The target here is a short-chain dehydrogenase from the bacterium Caballeronia arvi, a member of a large enzyme family that typically uses a nicotinamide cofactor to oxidize or reduce small molecules. The sequence shown may be only one domain of the protein.

Target sequence: MDVNYFGTLAMTRAFAPALARTHGSAMLNMLSMLALVSLPMAATYSASKAAALSLTRSVRAEFEAQGTQVVGVLAVQTETEMGGKLPEPRMTPQEVVNDALDAIEAGISDEIVAGSQSRGVHQAFIADPKGLQAKMSTRLPQRG

The binder is a nanobody, a single antibody domain that reaches its target mainly through three loops, called CDR1, CDR2 and CDR3, with some help from the framework around them.

Starting nanobody: EVQLVESGGGLVQAGGSLRLSCVASGIGADIDFMAWYRQPPGNERDWVATIFNGKGNYADSVKGRFTVSRDNAKNTLYLQMNSLEPEDTATYYCWDIFKFIWGQGTLVTVSS

Predicted starting complex, target first:
């Protein structure tokens, strides 16, 4: 859900007021907390997000000279973590969009953690990244 | 199945203290990777504190006033709330981050 709201629509006119104030361009890349840790149940998705984070960092360096902001949005993807169910309550798309818009308005060109549930997970990663990976690795691909 | 039950909420005057509890029960219950969230009236649920590997991390708005802790023998997570302000009025929830399980919530009302 959250990724769909940040897709093409988020990059077009939702950011128009911020762009008009800065006169610069901005790139917004939707990442995931799974860019930082791998969930074995979603190994391909985790790998793709880790690759996207690495690319985001490279593009940021290339675009620095032209003044283009490159913001990587780290957010929790929750739709498959509970065996395909989305537990309530979950972050709203507005919460994530608002954090991304704030970052662009502030001139940030870096990764940001968008949304309240994402902040809770990110703090665990900062505190013990190896321990968090060990915990995630207890969730293996489904077996009958 | 794992269940989380919060308790300890109530009405308290500004400047006061409360301690919230979250008891985890059921097969596979643990308190290794837990958080406290709060939902002020008419607002979204917002992060308060996380405990992982025995270390607590806090939102700026509560840092220095709130302390998260745990008692492994009782499978209980605590939130000690000091110097309460009217802005701390909310329903407080514990969340098992890894299992993605929420408690039912406990209401804290801080009167001015």
């Amino acid at each position: 859900m959250d990724v769909n709201y940040f897709g093409t629509l988020a990059m077009t006119r939702a950011f128009a007021p911020a762009l008009a104030r800065t006169h610069g361009s901005a790139m917004l890349n939707m990442l995931s907390m799974l860019a930082l840790v791998s969930l074995p149940m979603a190994a391909t998705y985790s790998a793709s997000k880790a690759a996207a984070l690495s690319l985001t960092r490279s593009v940021r360096a290339e675009f620095e000279a032209q003044g283009t902001q490159v913001v990587g949005v780290l957010a929790v993807q929750t739709e498959t973590e509970m065996g395909g169910k989305l537990p309530e309550p979950r972050m709203t798309p507005q919460e994530v969009v608002n954090d991304a818009l704030d970052a662009i308005e502030a001139g940030i060109s870096d990764e940001i953690v968008a949304g309240s549930q994402s902040r809770g997970v990110h703090q665990a990663f900062i505190a013990d990244p190896k321990g968090l990976q060990a915990k995630m690795s207890t969730r293996l691909p489904q077996r009958g | 199945e794992v269940q989380l039950v919060e308790s300890g909420g109530g009405l308290v005057q500004a400047g006061g203290s409360l301690r919230l509890s979250c008891v985890a029960s059921g097969i596979g219950a643990d308190i290794d990777f837990m958080a406290w969230y709060r939902q002020p009236p008419g607002n979204e649920r917002d992060w308060v504190a996380t405990i992982f590997n025995g270390k607590g991390n806090y939102a700026d708005s509560v840092k220095g006033r709130f302390t998260v802790s745990r008692d492994n023998a009782k499978n209980t997570l605590y939130l000690q709330m000091n110097s309460l302000e009217p802005e701390d009025t909310a329903t407080y929830y514990c969340w098992d981050i890894f299992k993605f399980i929420w408690g039912q919530g406990t209401l804290v009302t801080v009167s001015s």

Both chains are numbered sequentially from their first residue, so these are not standard antibody numbers. Every structure and every binding effect described below is computed, and none has been measured at the bench.

What does the nanobody face? Mostly helical surface, running from the target's S116 through G120, Q123 and A124 to L132, K135 and M136, bordered by loop residues such as V76, P87, P89, D128 and R139. It is a mixed surface: small residues and greasy patches, a positive charge at K135 and a negative one at D128.

In the starting model, the binder's D30 and D32 in CDR1 form salt bridges with K135, while F33 lies against A124 and L132. In CDR2, T50 hydrogen-bonds to the backbone of G120, F52 covers A124, D128, G131 and L132, and N53 hydrogen-bonds to D128. In CDR3, W95 rests on Q117 and V121, F98 on K135, M136 and R139, and F100 on V76 and P87. The framework residues Y37, R45, W47 and W102 hold the edge around S116, Q117, G120, Q123 and P89.

Should T50Y, a substitution in CDR2, go into the affinity-maturation round? No; it is predicted to weaken binding. The binder's T50 is small, and its side chain hydrogen-bonds to the backbone of the target's G120. Tyrosine also carries a hydroxyl, but on a much larger ring, and the model finds no reliable placement for it. Size is the likely problem, since the hydrogen-bonding group itself is still there. T50 stays.

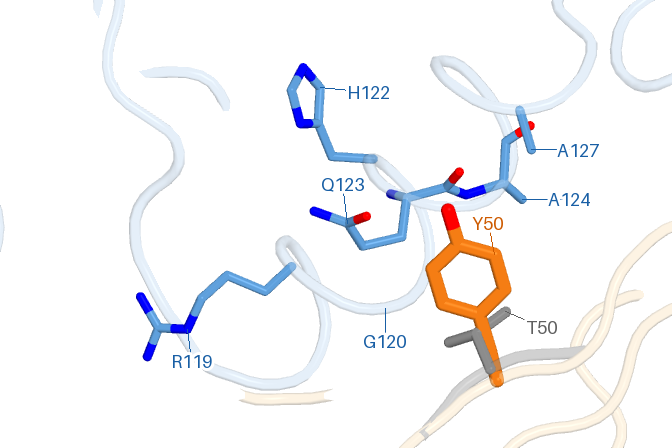
T50Y in CDR2, laid onto the earlier design's pose, with the old side chain in gray, the new one in orange and target residues including G120, Q123 and A124 in blue. Only one of the repeated predictions is pictured each time, with dashes for its possible hydrogen bonds; only those that persist from model to model count as bonds in the text.

Would swapping the best design so far for the F100V variant improve the predicted hit? No, it is a modelled setback. F100 sits in CDR3, where its ring lies against the target's V76 and P87. Valine is also greasy but smaller and not aromatic, and its position cannot be modelled with confidence. The loss probably reflects the missing ring surface. F100 stays.

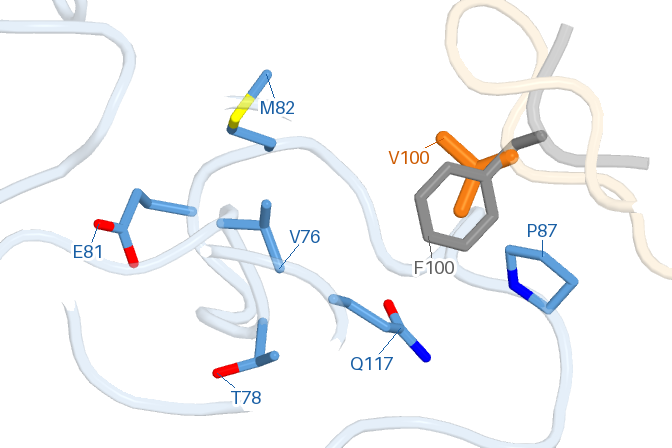
F100V in CDR3, with target residues including V76, P87 and Q117.

Does W95Y reduce the binder's predicted affinity for the target? No, it leaves it about the same. In CDR3, W95 rests on the target's Q117 and V121, whereas Y95 only grazes Q117. That looks like a loss of contact, yet the prediction hardly moves, and the contacts do not explain why. With no gain to show, the substitution is not carried forward.

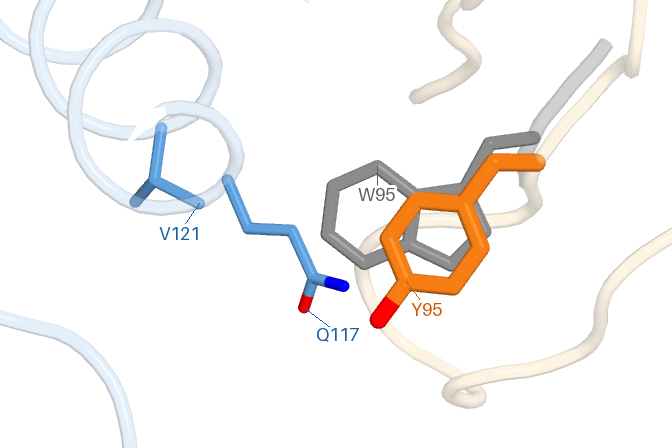
W95Y in CDR3, with target residues Q117 and V121.

Would F100I tighten or loosen the predicted grip on the target? Loosen it. This candidate returns to the CDR3 position facing V76 and P87, now with a side chain larger than valine but still without a ring. Again the model cannot place it dependably. Since both branched aliphatic residues are predicted to do worse than phenylalanine, an aromatic ring seems to suit this spot. F100 remains.

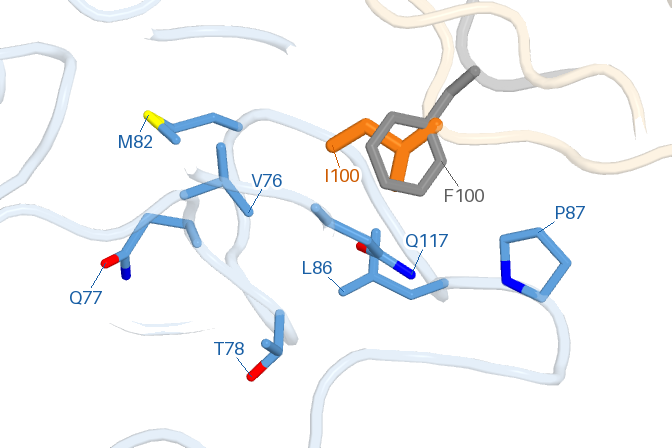
F100I in CDR3, with target residues including V76, L86, P87 and Q117.

Should F100Y go into the affinity-maturation round? Yes; it is predicted to improve binding. Y100 keeps an aromatic ring and adds a hydroxyl. Where F100 lay against V76 and P87, Y100 lies against L86, P87 and Q117, and its side chain hydrogen-bonds to Q117 and to the backbone of P89. The likely advantage is that tyrosine combines greasy surface with a polar group, at a site that offers partners for both. F100Y is carried forward, and the best design so far now has Y100.

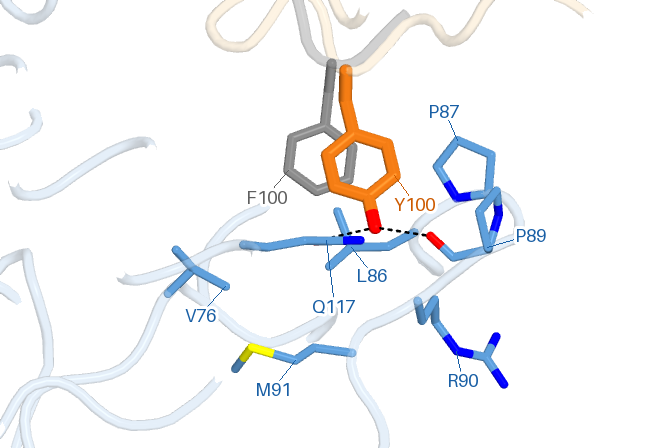
F100Y in CDR3, with target residues including L86, P87, P89 and Q117.

Would swapping the best design so far for a variant with F52I, W95Y, K99W and Y100R improve the predicted hit? No, it is a large modelled setback. Before the change, F52 covers A124, D128, G131, L132 and K135, W95 rests on Q117 and V121, K99 only grazes R139, and Y100 makes the contacts just described. None of the four replacements has a dependable position in the model. Y100R does exchange an aromatic ring for a charged, flexible chain, which may contribute, but with four substitutions made together the damage cannot be assigned to any one. All four are dropped.

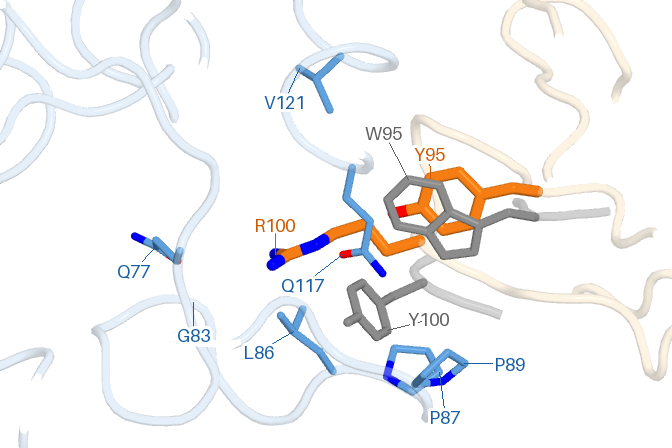
Y100R and W95Y in CDR3, with target residues including L86, P87, P89, Q117 and V121.

Does the combination of D30N, N53Y, N57F and K99R reduce the binder's predicted affinity? Yes, by a large margin. In the best design so far, D30 just reaches K135, N53 hydrogen-bonds to D128, N57 lies against Q123, and K99 only grazes R139. The model is unsure where any of the new side chains go. D30N removes a negative charge near the target's positive K135, while N53Y and N57F put bulky rings in place of compact amides; either kind of change could hurt, and the candidate cannot separate them. None is kept.

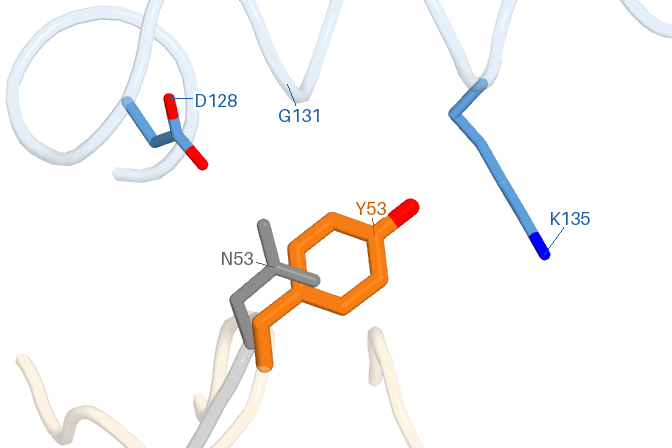
N53Y in CDR2, laid onto the earlier design's pose, with target residues D128, G131 and K135.

Would F98L tighten or loosen the predicted grip on the target? Loosen it. In CDR3, F98 rests on the target's K135, M136 and R139, and its own backbone hydrogen-bonds to R139. Leucine remains greasy but gives up the ring, and the model does not place it with confidence. Lost aromatic surface is a reasonable guess at the cause in this version of the binder. F98 stays for now.

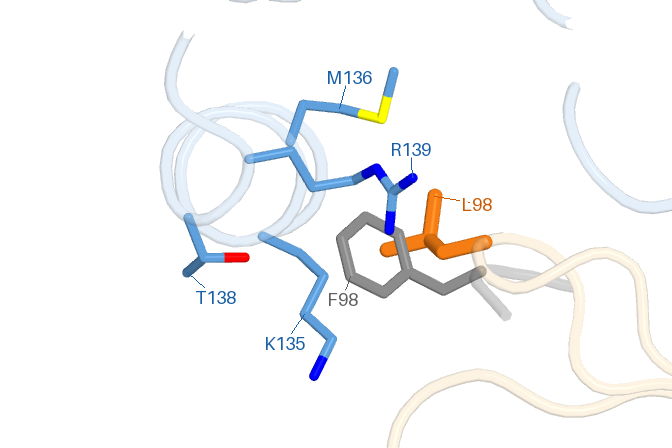
F98L in CDR3, with target residues K135, M136, T138 and R139.

Should F52H, N53L, I97L and F98W go into the affinity-maturation round together? No; the set is predicted to undermine binding badly. F52 has its broad contact with the helical surface, N53 its hydrogen bond to D128, I97 a light touch on G120 and V121, and F98 its place against K135, M136 and R139. No replacement is confidently positioned. N53L does remove a polar group that was paired with D128, which may matter, but the four effects cannot be told apart. The best design so far is unchanged.

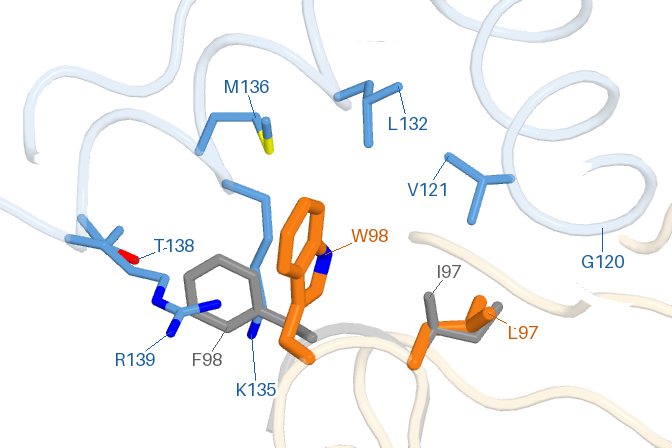
F98W and I97L in CDR3, with target residues including V121, L132, K135, M136 and R139.

Would swapping the best design so far for the Y100G variant improve the predicted hit? No, it is a large modelled setback. Here one substitution acts alone. Glycine has no side chain to lie against L86, P87 and Q117, and none to hydrogen-bond to Q117 or the backbone of P89. Losing the ring and the hydroxyl together plausibly accounts for the drop, although the model has no firm pose for G100 itself. Y100 stays.

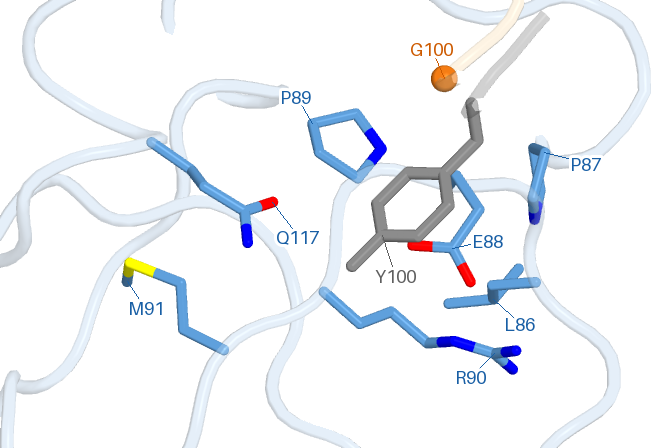
Y100G in CDR3, with target residues including L86, P87, P89 and Q117.

Does N57D reduce the binder's predicted affinity for the target? Yes, sharply. N57, in CDR2, lies against the target's Q123. Aspartate is almost the same size as asparagine but carries a negative charge, so charge, rather than bulk, is the likely culprit. The model offers no reliable position for D57. N57 stays.

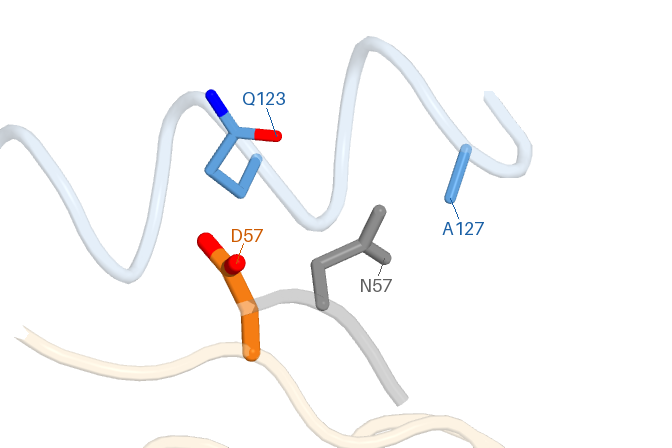
N57D in CDR2, with target residues Q123 and A127.

Would N53R tighten or loosen the predicted grip on the target? Neither, likely. In CDR2, N53 hydrogen-bonds to the target's D128. R53 gives up that bond and lies against G131 instead. One contact seems to stand in for the other, leaving the prediction about level. The best design so far keeps N53.

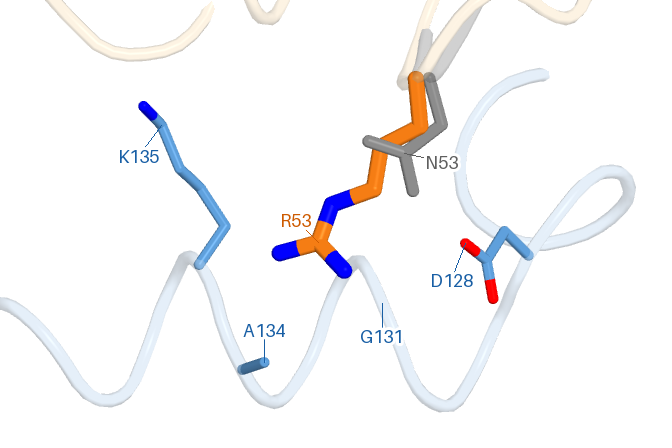
N53R in CDR2, with target residues including D128, G131 and K135.

Should F52A go into the affinity-maturation round? Yes; it is predicted to boost binding by a large margin. This may surprise, because F52 touches A124, D128, G131, L132 and K135, while A52 touches only A124. The neighbors change too: D30 gains a salt bridge with K135, and F33 now lies against G131 and K135, though it lets go of A124. Removing a bulky ring may make room for these CDR1 contacts. F52A is carried forward, so the best design so far now has A52 and Y100.

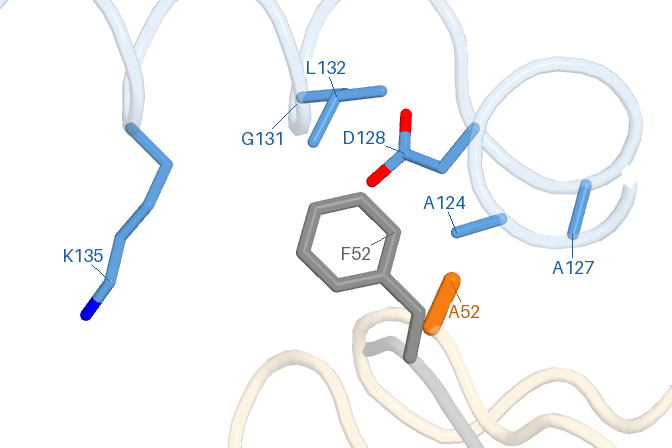
F52A in CDR2, with target residues including A124, D128, G131, L132 and K135.

Would swapping the best design so far for the N53R variant improve the predicted hit, now that A52 sits beside it? No, it is a lateral change. R53 replaces the hydrogen bond to D128 with a salt bridge to the same residue, as opposite charges allow. Meanwhile A52 loses its contact with A124, which may offset the benefit. N53 is retained.

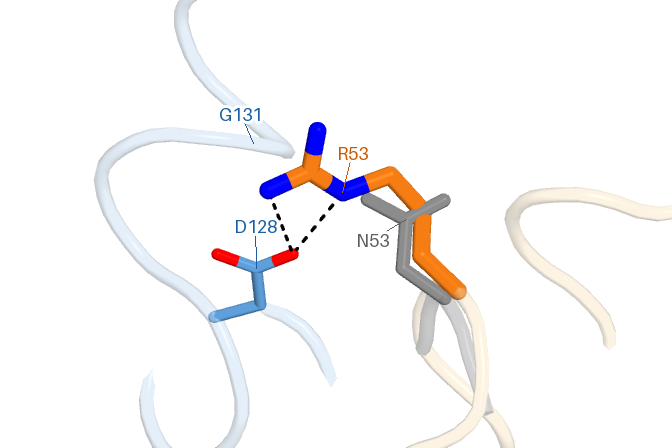
N53R in CDR2, beside A52, with target residues D128 and G131.

Does F33W reduce the binder's predicted affinity for the target? No, it leaves it about as it is. In CDR1, F33 rests on G131, L132 and K135; the larger W33 adds A124 and D128. Nearby, W47 reaches R119 and F98 reaches L132, but D32 loses its salt bridge with K135. That lost charge pairing may cancel the extra surface. F33 stays.

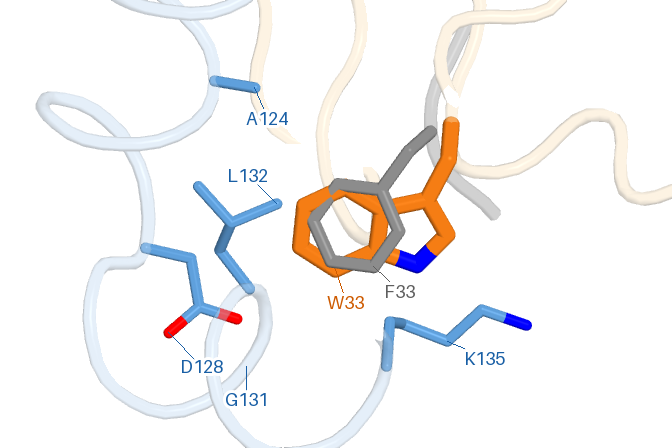
F33W in CDR1, with target residues A124, D128, G131, L132 and K135.

Would F33V, N53R, F98L and K99T, made together, tighten or loosen the predicted grip on the target? Tighten it. V33 still rests on L132 and K135, and its backbone hydrogen-bonds to K135. R53 forms a salt bridge with D128 and lies against G131. L98 covers the same K135, M136 and R139 as F98 did. T99 only grazes P87 and R139, whereas K99 sat close to K135, a residue of like charge. Around them, D30 adds a backbone hydrogen bond to K135, D96 forms a salt bridge with it and I97 rests on it, while D32 loses its own salt bridge there. Easing the repulsion at position 99 is one plausible source of the gain, but the four substitutions are not separated. All four are carried forward.

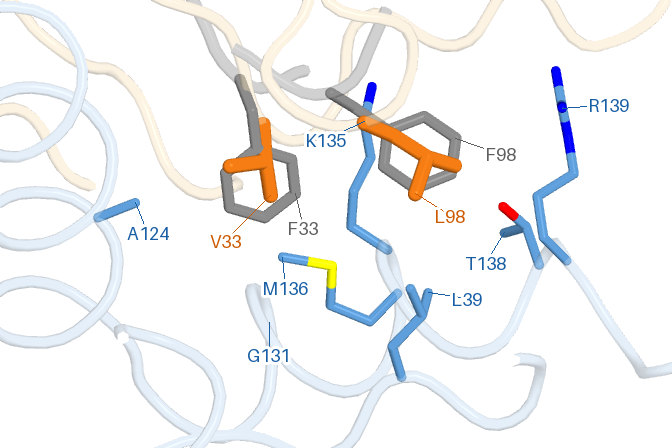
F98L in CDR3 and F33V in CDR1, with target residues including G131, K135, M136 and R139.

This candidate is the overall best, and it is predicted to bind far better than the starting nanobody. It combines F33V, F52A, N53R, F98L, K99T and F100Y.

Final nanobody: EVQLVESGGGLVQAGGSLRLSCVASGIGADIDVMAWYRQPPGNERDWVATIARGKGNYADSVKGRFTVSRDNAKNTLYLQMNSLEPEDTATYYCWDILTYIWGQGTLVTVSS

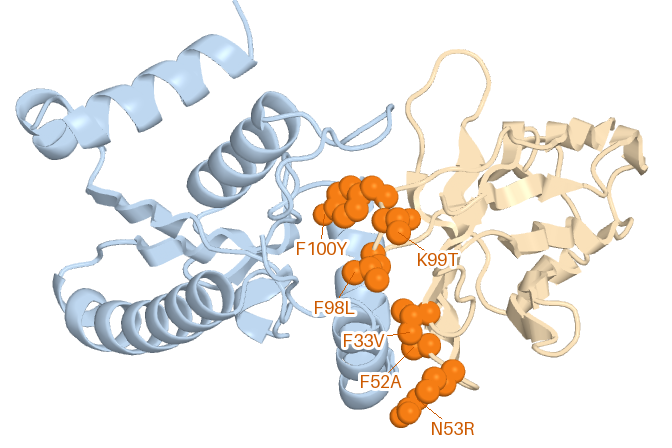
The whole final complex, with the target in pale blue, the binder in pale orange and the side chains that differ from the start as orange spheres.

So what does this target want from a binder? At position 100, the predictions favor an aromatic ring with a hydroxyl. Tyrosine does better than phenylalanine, and valine, isoleucine and glycine all fall short; in the final model Y100 lies against V76, L86 and P87 and hydrogen-bonds to the backbone of Q77. At position 50 they favor the small, polar T50 beside G120 over a bulky tyrosine. At position 57 they favor a neutral asparagine, which hydrogen-bonds to Q123, over a negative charge.

At position 52, small is better: alanine is strongly favored over phenylalanine. Around K135, negative charge looks welcome, with D30 and D96 both paired to it in the final model, and a positive charge nearby is probably best avoided. Position 53 can pair with D128 as asparagine or arginine, with little predicted difference when it changes alone.

Other positions call for more caution. Position 95 tolerates tyrosine in the prediction, though tryptophan remains. Position 98 needs greasy surface over K135, M136 and R139, but leucine is predicted to hurt alone in an earlier version and appears in the final combination, so its value may depend on its neighbors. Valine at 33 and threonine at 99 are supported only as parts of that same combination.